# Swaps in a nanobody against a Halomonas Sel1 repeat family protein

Target, a Sel1 repeat family protein from Halomonas: MHLFNKNLNAIILTALVAVAPQASAMASEDQTRIAQDIIRTLDAYAVYKMGQYDRAFGQYLDLAEDGSVQGMLNVANMYSTGKGIEQSDGKALNWYKKAAEAGNRLAMQQVANAYRQGNGVKKDMKRAEDWERRAQAVD

Starting nanobody, numbered sequentially: QVQLQESGGGLVQPGGSLRLSCAASGSTPSRYSMGWYRQPPGKQREWVATIYRSGFIAYADSVKGRFAISRDNAKNTVYLQMNDLKPEDTAVYYCNARRFFESSWGQGTQVTVSS

The two are predicted to dock like this:
């Protein structure tokens, strides 16, 4: 397993764009919600690019609490890097776990890495291997 | 739709303080990210502070350490405590409630900091 680079800004943006399906003109409330979450995420990224990291963190936190998996990843990354919020591997791990429980492969890999390295949690290679197996099983 | 009304603006000397209030009706402020923006004379509206639905708070760099945003859900009111006011803080101050792309704005309250 390659270790993840702490500079995740480009990776997080790329993943956001890759999972943004085109909403149809006959969109249900779920499809409308997904489109709105994508646009909110891009708006928060624009704020981030302006260097307003605490403002961007607040926007991503609202998204994450609304159930956006990409919001959860962005919040976790910002805790991990200390951008816009005091750095905390423990709080980063909590958010990665929420995204991983929602089925996100990247989040599962981050949780595995945290157990492998003891970042925000006691080092546990057995749990790291379990999480890595779960990440490999995601379709 | 939430309706917002600002109050508490006025004329104040440099170094002085004011507390702005934003009364919300039609919905509770806790359902929204509540923000303060300001429009200085002849300039575009600029962001000042936000209290997010989570309770997390962010400030523009120009007001950090001088301004404090807070929310009183029992009174459906958001406050902006402004301390150590400077002439560059002169502006019309607007309250904003945001949820998704929905934005509601108050009418604004004038703050003038003048020596």
């Amino acid at each position: 397993m390659h270790l993840f680079n702490k500079n995740l800004n480009a990776i997080i943006l790329t993943a956001l764009v890759a999972v943004a399906p085109q909403a149809s003109a006959m969109a249900s409330e779920d499809q409308t919600r997904i489109a709105q979450d994508i646009i909110r995420t891009l708006d928060a990224y624009a704020v981030y690019k302006m260097g307003q990291y605490d403002r961007a963190f607040g926007q991503y936190l609202d998204l994450a609490e609304d159930g956006s998996v990409q919001g959860m990843l962005n919040v976790a990354n910002m805790y991990s890097t200390g951008k816009g919020i005091e750095q905390s591997d423990g709080k980063a791990l909590n958010w990665y776990k929420k995204a991983a429980e929602a089925g996100n492969r990247l989040a599962m890999q981050q949780v595995a890495n945290a157990y492998r390295q003891g970042n925000g949690v006691k080092k546990d290679m057995k749990r790291a291997e379990d999480w890595e197996r779960r990440a490999q099983a995601v379709d | 739709q939430v309706q917002l009304q600002e109050s508490g603006g006025g004329l104040v000397q440099p170094g002085g303080s004011l507390r702005l209030s934003c009364a919300a009706s039609g919905s509770t402020p806790s359902r929204y990210s509540m923000g303060w923006y300001r429009q200085p004379p002849g300039k575009q509206r600029e962001w000042v502070a936000t209290i997010y639905r989570s309770g997390f708070i962010a400030y523009a760099d120009s007001v950090k350490g001088r301004f404090a945003i807070s929310r009183d859900n029992a009174k459906n009111t958001v406050y902006l405590q402004m301390n150590d006011l400077k002439p560059e803080d002169t502006a019309v101050y607007y309250c904003n409630a945001r949820r998704f792309f929905e934005s509601s704005w108050g009418q604004g309250t004038q703050v003038t900091v003048s020596s």

All structures and outcomes here are computed predictions, and none has been measured in an experiment.

## Trial 1: A58K and Y59R

Given A58K and Y59R, the model expects much weaker binding than for the starting design, our first baseline. In the binder's CDR2, Ala58 rests against target Asp54 and Arg55, while Tyr59 only grazes that aspartate. The variant has no reliable placement. Long, charged side chains may crowd this spot, but neither swap is tested alone.

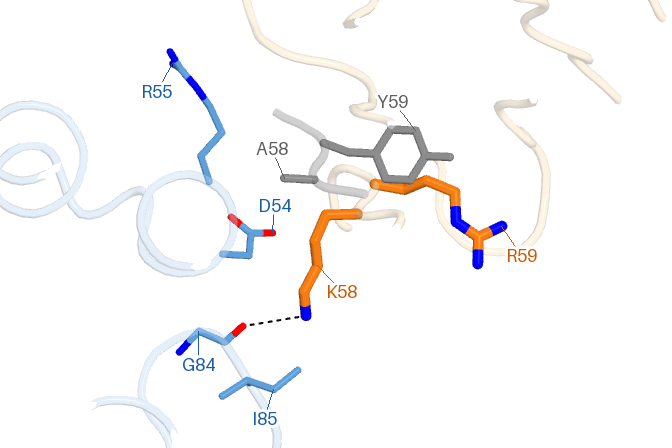
A58K and Y59R near target Asp54 and Arg55, with old side chains gray, new ones orange and target residues blue. Here and below, any dashes link polar atoms that lie close in one sampled model; the text goes by what most predictions agree on, which may be fewer bonds.

## Trial 2: S33A

The predicted consequence of S33A is weakened binding. Ser33 in CDR1 hydrogen-bonds to target Asp62, which alanine hardly reaches. Losing the hydroxyl, a good donor for a carboxylate, probably explains the drop.

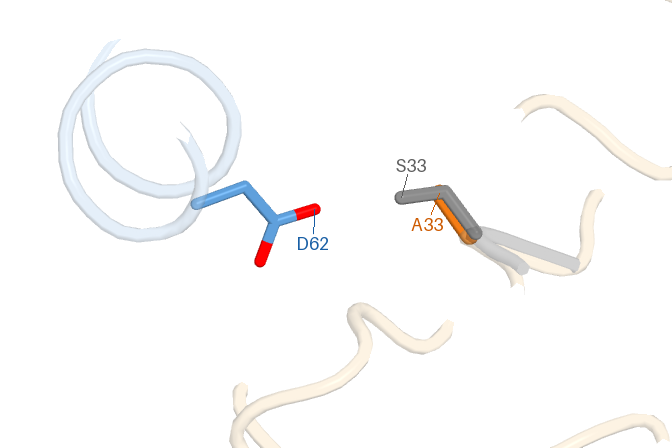
S33A beside target Asp62.

## Trial 3: R53N and F56M

With R53N and F56M, predicted affinity sinks far below the baseline. Binder Arg53 forms salt bridges with target Asp62 and Asp66, and binder Phe56 lies against target Asp54, Phe57, Gly58 and Ile85. No convincing complex emerges, which could reflect the lost charge, the lost ring or both.

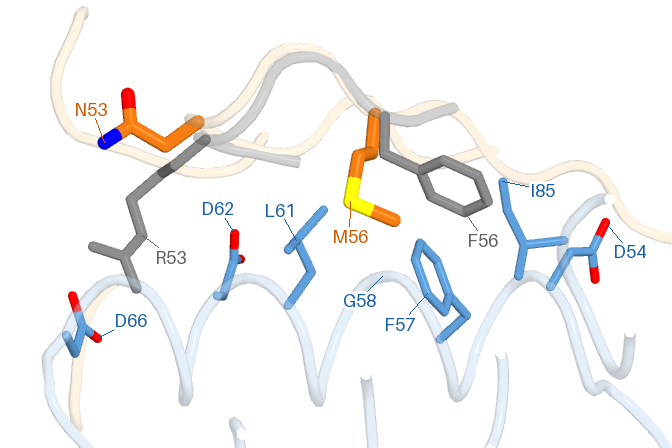
R53N and F56M overlaid on the baseline pose, near target Phe57, Asp62, Asp66 and Ile85.

## Trial 4: A58E

Relative to the baseline, A58E greatly weakens the modelled association. Alanine's methyl group fits against target Asp54 and Arg55, and this swap alone leaves the docking uncertain. Glutamate is probably too large, and that aspartate may also repel it.

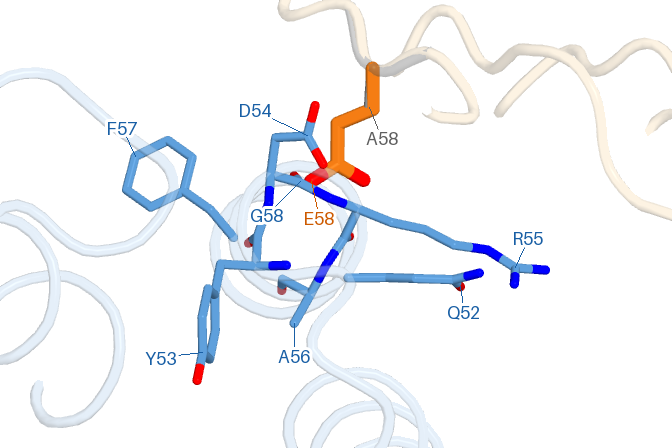
A58E overlaid on the baseline pose, near target Asp54 and Arg55.

## Trial 5: Y52V and F101D

Given Y52V and F101D, expected binding is sharply diminished. Binder Tyr52 covers target Arg55, Gly58, Gln59 and Asp62 and hydrogen-bonds to the arginine's backbone, while binder Phe101 contacts target Ile39. The variant cannot be placed with confidence. Valine may cover too little of the helix, and aspartate is a poor partner for isoleucine.

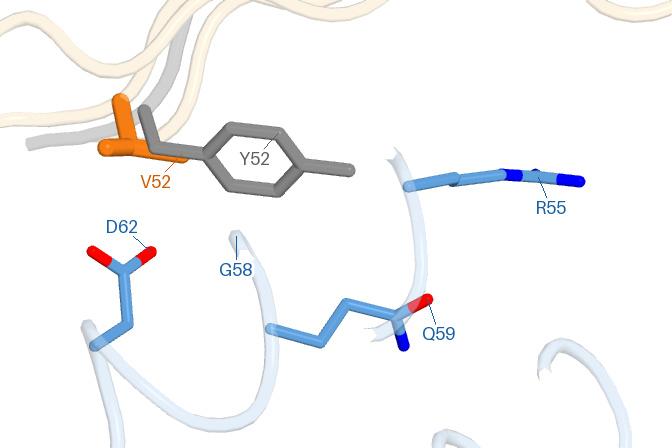
Y52V overlaid on the baseline pose, with target Arg55, Gly58, Gln59 and Asp62.

## Trial 6: Y52F and F100M

Y52F and F100M strengthen predicted binding, and both enter the baseline. Binder Phe52 keeps the tyrosine's packing but gives up its hydrogen bond. In CDR3, Phe100 leans on target Arg40, whereas Met100 just brushes it. The hydroxyl looks dispensable, but these contacts do not explain the gain.

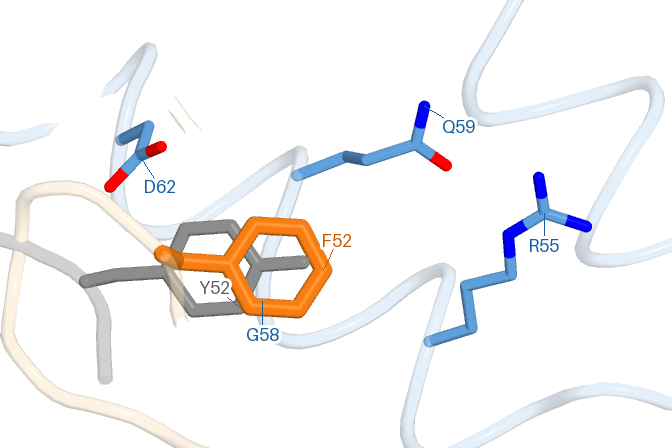
Y52F against target Arg55, Gly58, Gln59 and Asp62.

## Trial 7: F52D

The F52D variant's computed affinity falls far below the new baseline. The ring's contacts with target Arg55, Gly58, Gln59 and Asp62 give way to an uncertain pose. Aspartate likely fails by removing a broad packing surface and putting negative charge near target Asp62.

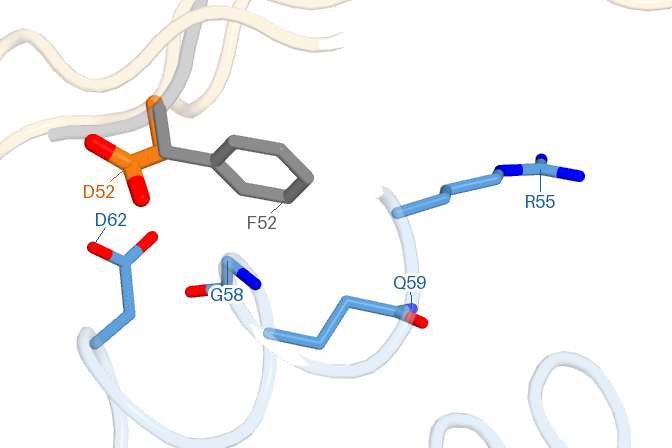
F52D overlaid on the baseline pose, with target Arg55, Gly58, Gln59 and Asp62.

## Trial 8: S54D and Y59F

Compared with the baseline, S54D and Y59F weaken the predicted association severely. Binder Ser54 sits on target Leu61, and binder Tyr59 skims target Asp54. The variant finds no dependable arrangement. The new carboxylate may be unwelcome near target Asp62 and Glu65, although Y59F could contribute.

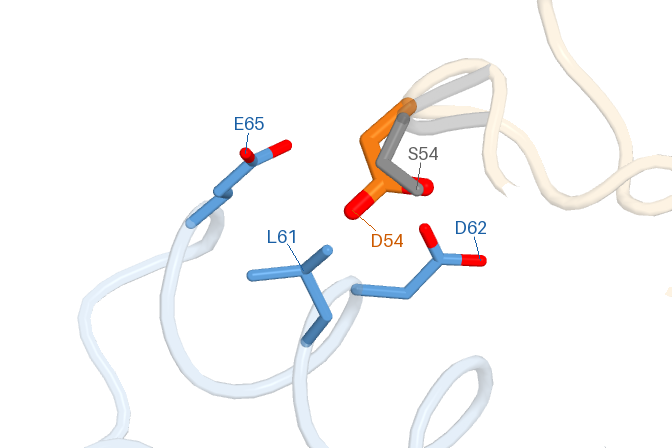
S54D overlaid on the baseline pose, near target Leu61, Asp62 and Glu65.

## Trial 9: M100N

Given M100N, the model expects improved binding, and the swap is carried forward. Where methionine only brushes target Arg40, asparagine hydrogen-bonds to it, so a short amide seems to suit this polar spot. Elsewhere, binder Phe101 regains contact with target Ile39, while binder Ser33 loses its hydrogen bond to target Asp62.

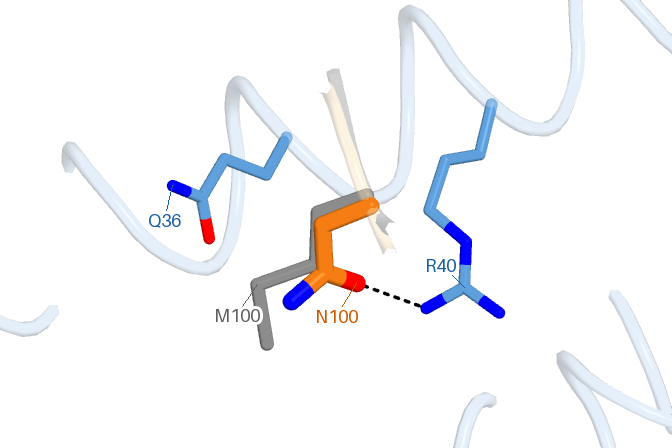
M100N beside target Gln36 and Arg40.

## Trial 10: S33N and F101I

The predicted result of S33N and F101I is stronger binding, so both join the baseline. Binder Asn33 restores the hydrogen bond to target Asp62. Binder Ile101 keeps the phenylalanine's contacts with target Gln36 and Ile39 and adds Arg40.

Other contacts shift too. Binder Tyr59 gains a backbone hydrogen bond to target Asp54, and binder Asn100 now bonds to target Gln36. Binder Phe52 loses its packing against target Arg55 and Asp62, and binder Arg53 stops packing on that aspartate but keeps the salt bridge. Either swap, or both, could drive the gain.

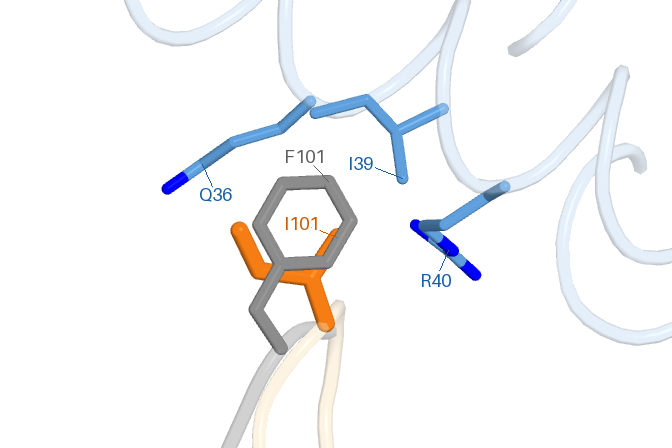
F101I against target Gln36, Ile39 and Arg40.

## Trial 11: A58N and I101N

With A58N and I101N, modelled affinity drops far below the baseline. Binder Ala58 and Ile101 offer nonpolar surfaces to separate target helices, and with amides in their place no trustworthy pose remains. Crowding near target Asp54 and poorer packing on target Ile39 are both plausible.

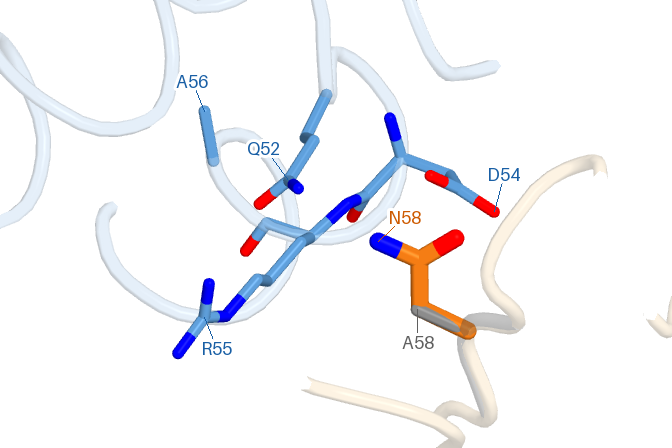
A58N overlaid on the baseline pose, near target Gln52, Asp54 and Arg55.

## Trial 12: A58L and Y59F

Against the baseline, A58L and Y59F greatly weaken the computed association. Both original residues contact target Asp54, and the variant's placement is unresolved. Binder Tyr59 bonds through its backbone, which phenylalanine retains, so leucine's bulk is the likelier cause, though it is not isolated.

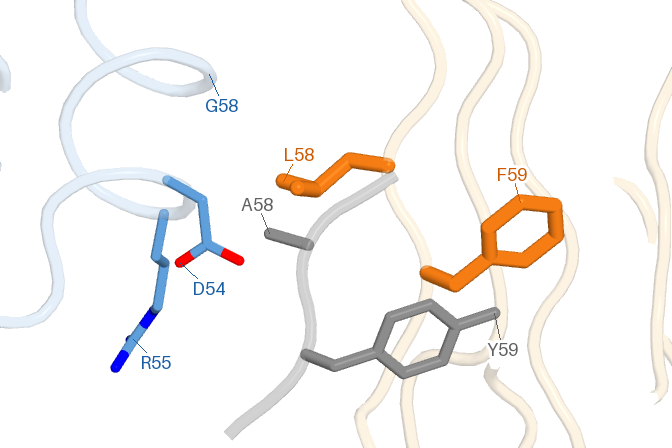
A58L and Y59F near target Asp54, Arg55 and Gly58.

## Trial 13: A58N and N100Y

Given A58N and N100Y, the model expects much poorer binding. The swaps replace the methyl against target Asp54 and Arg55 and the amide bonded to target Gln36, leaving no clear binding mode. Other Ala58 variants fare similarly, so this says little about tyrosine itself.

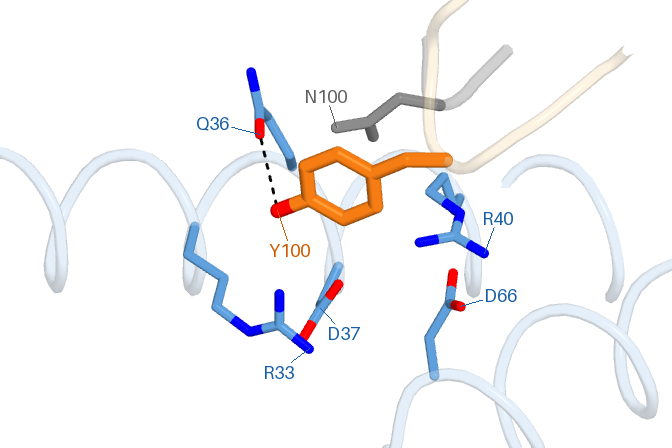
N100Y near target Gln36, Asp37 and Arg40.

## Trial 14: S54H and A58D

S54H and A58D bring a large loss in predicted binding. Two small binder residues, serine on target Leu61 and alanine on target Asp54 and Arg55, both grow, and the docking becomes unreliable. Aspartate may repeat glutamate's problem from trial 4, while histidine's share is unknown.

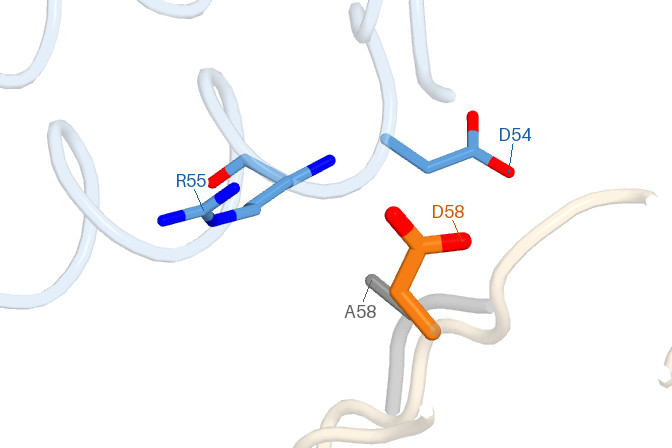
A58D beside target Asp54 and Arg55.

## Trial 15: N100G and I101Y

With N100G and I101Y, predicted affinity falls below the baseline. Binder Gly100 loses the hydrogen bond to target Gln36 and scarcely meets Arg40. Binder Tyr101 still contacts target Gln36 but no longer packs against Ile39 or Arg40. Either loss could loosen CDR3's hold.

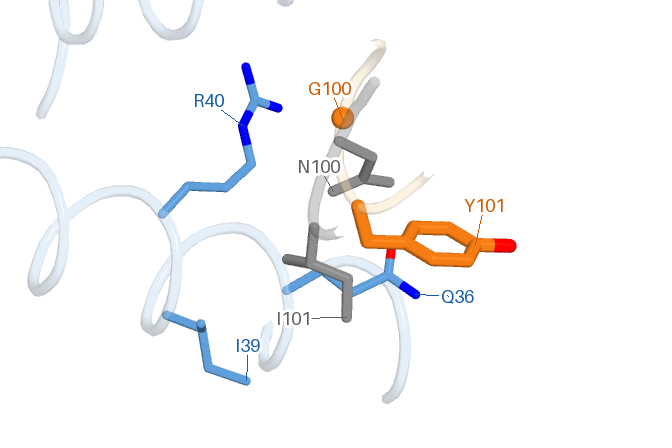
N100G and I101Y near target Gln36, Ile39 and Arg40.

## What this target wants from a binder

The best design carries S33N, Y52F, F100N (by way of methionine) and F101I, and is predicted to bind far better than the start, with a confidently modelled interface.

Final sequence: QVQLQESGGGLVQPGGSLRLSCAASGSTPSRYNMGWYRQPPGKQREWVATIFRSGFIAYADSVKGRFAISRDNAKNTVYLQMNDLKPEDTAVYYCNARRNIESSWGQGTQVTVSS

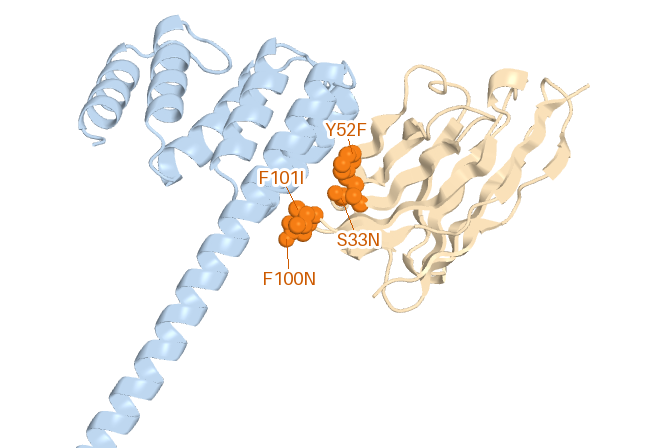
The final complex, with the target pale blue, the binder pale orange and side chains that differ from the start as orange spheres.

In CDR2, the predictions favor a ring at 52 over target Gly58 and Gln59, and tiny Ala58 against target Asp54 and Arg55. They also support keeping binder Arg53 for its salt bridges, Ser54 small and Phe56 aromatic, though these change only in paired swaps.

In the other loops, they favor a hydrogen-bond donor at 33 for target Asp62, a short amide at 100 near target Gln36, and a branched hydrophobic residue at 101 on target Ile39.

Several untested contacts persist: binder Tyr37 and Trp47 meet target Arg55, while binder Lys64 and Arg98 form salt bridges with target Asp54 and Asp43, respectively.

The clearest things to avoid are enlarging binder Ala58 and placing acidic side chains beside target Asp54 or Asp62.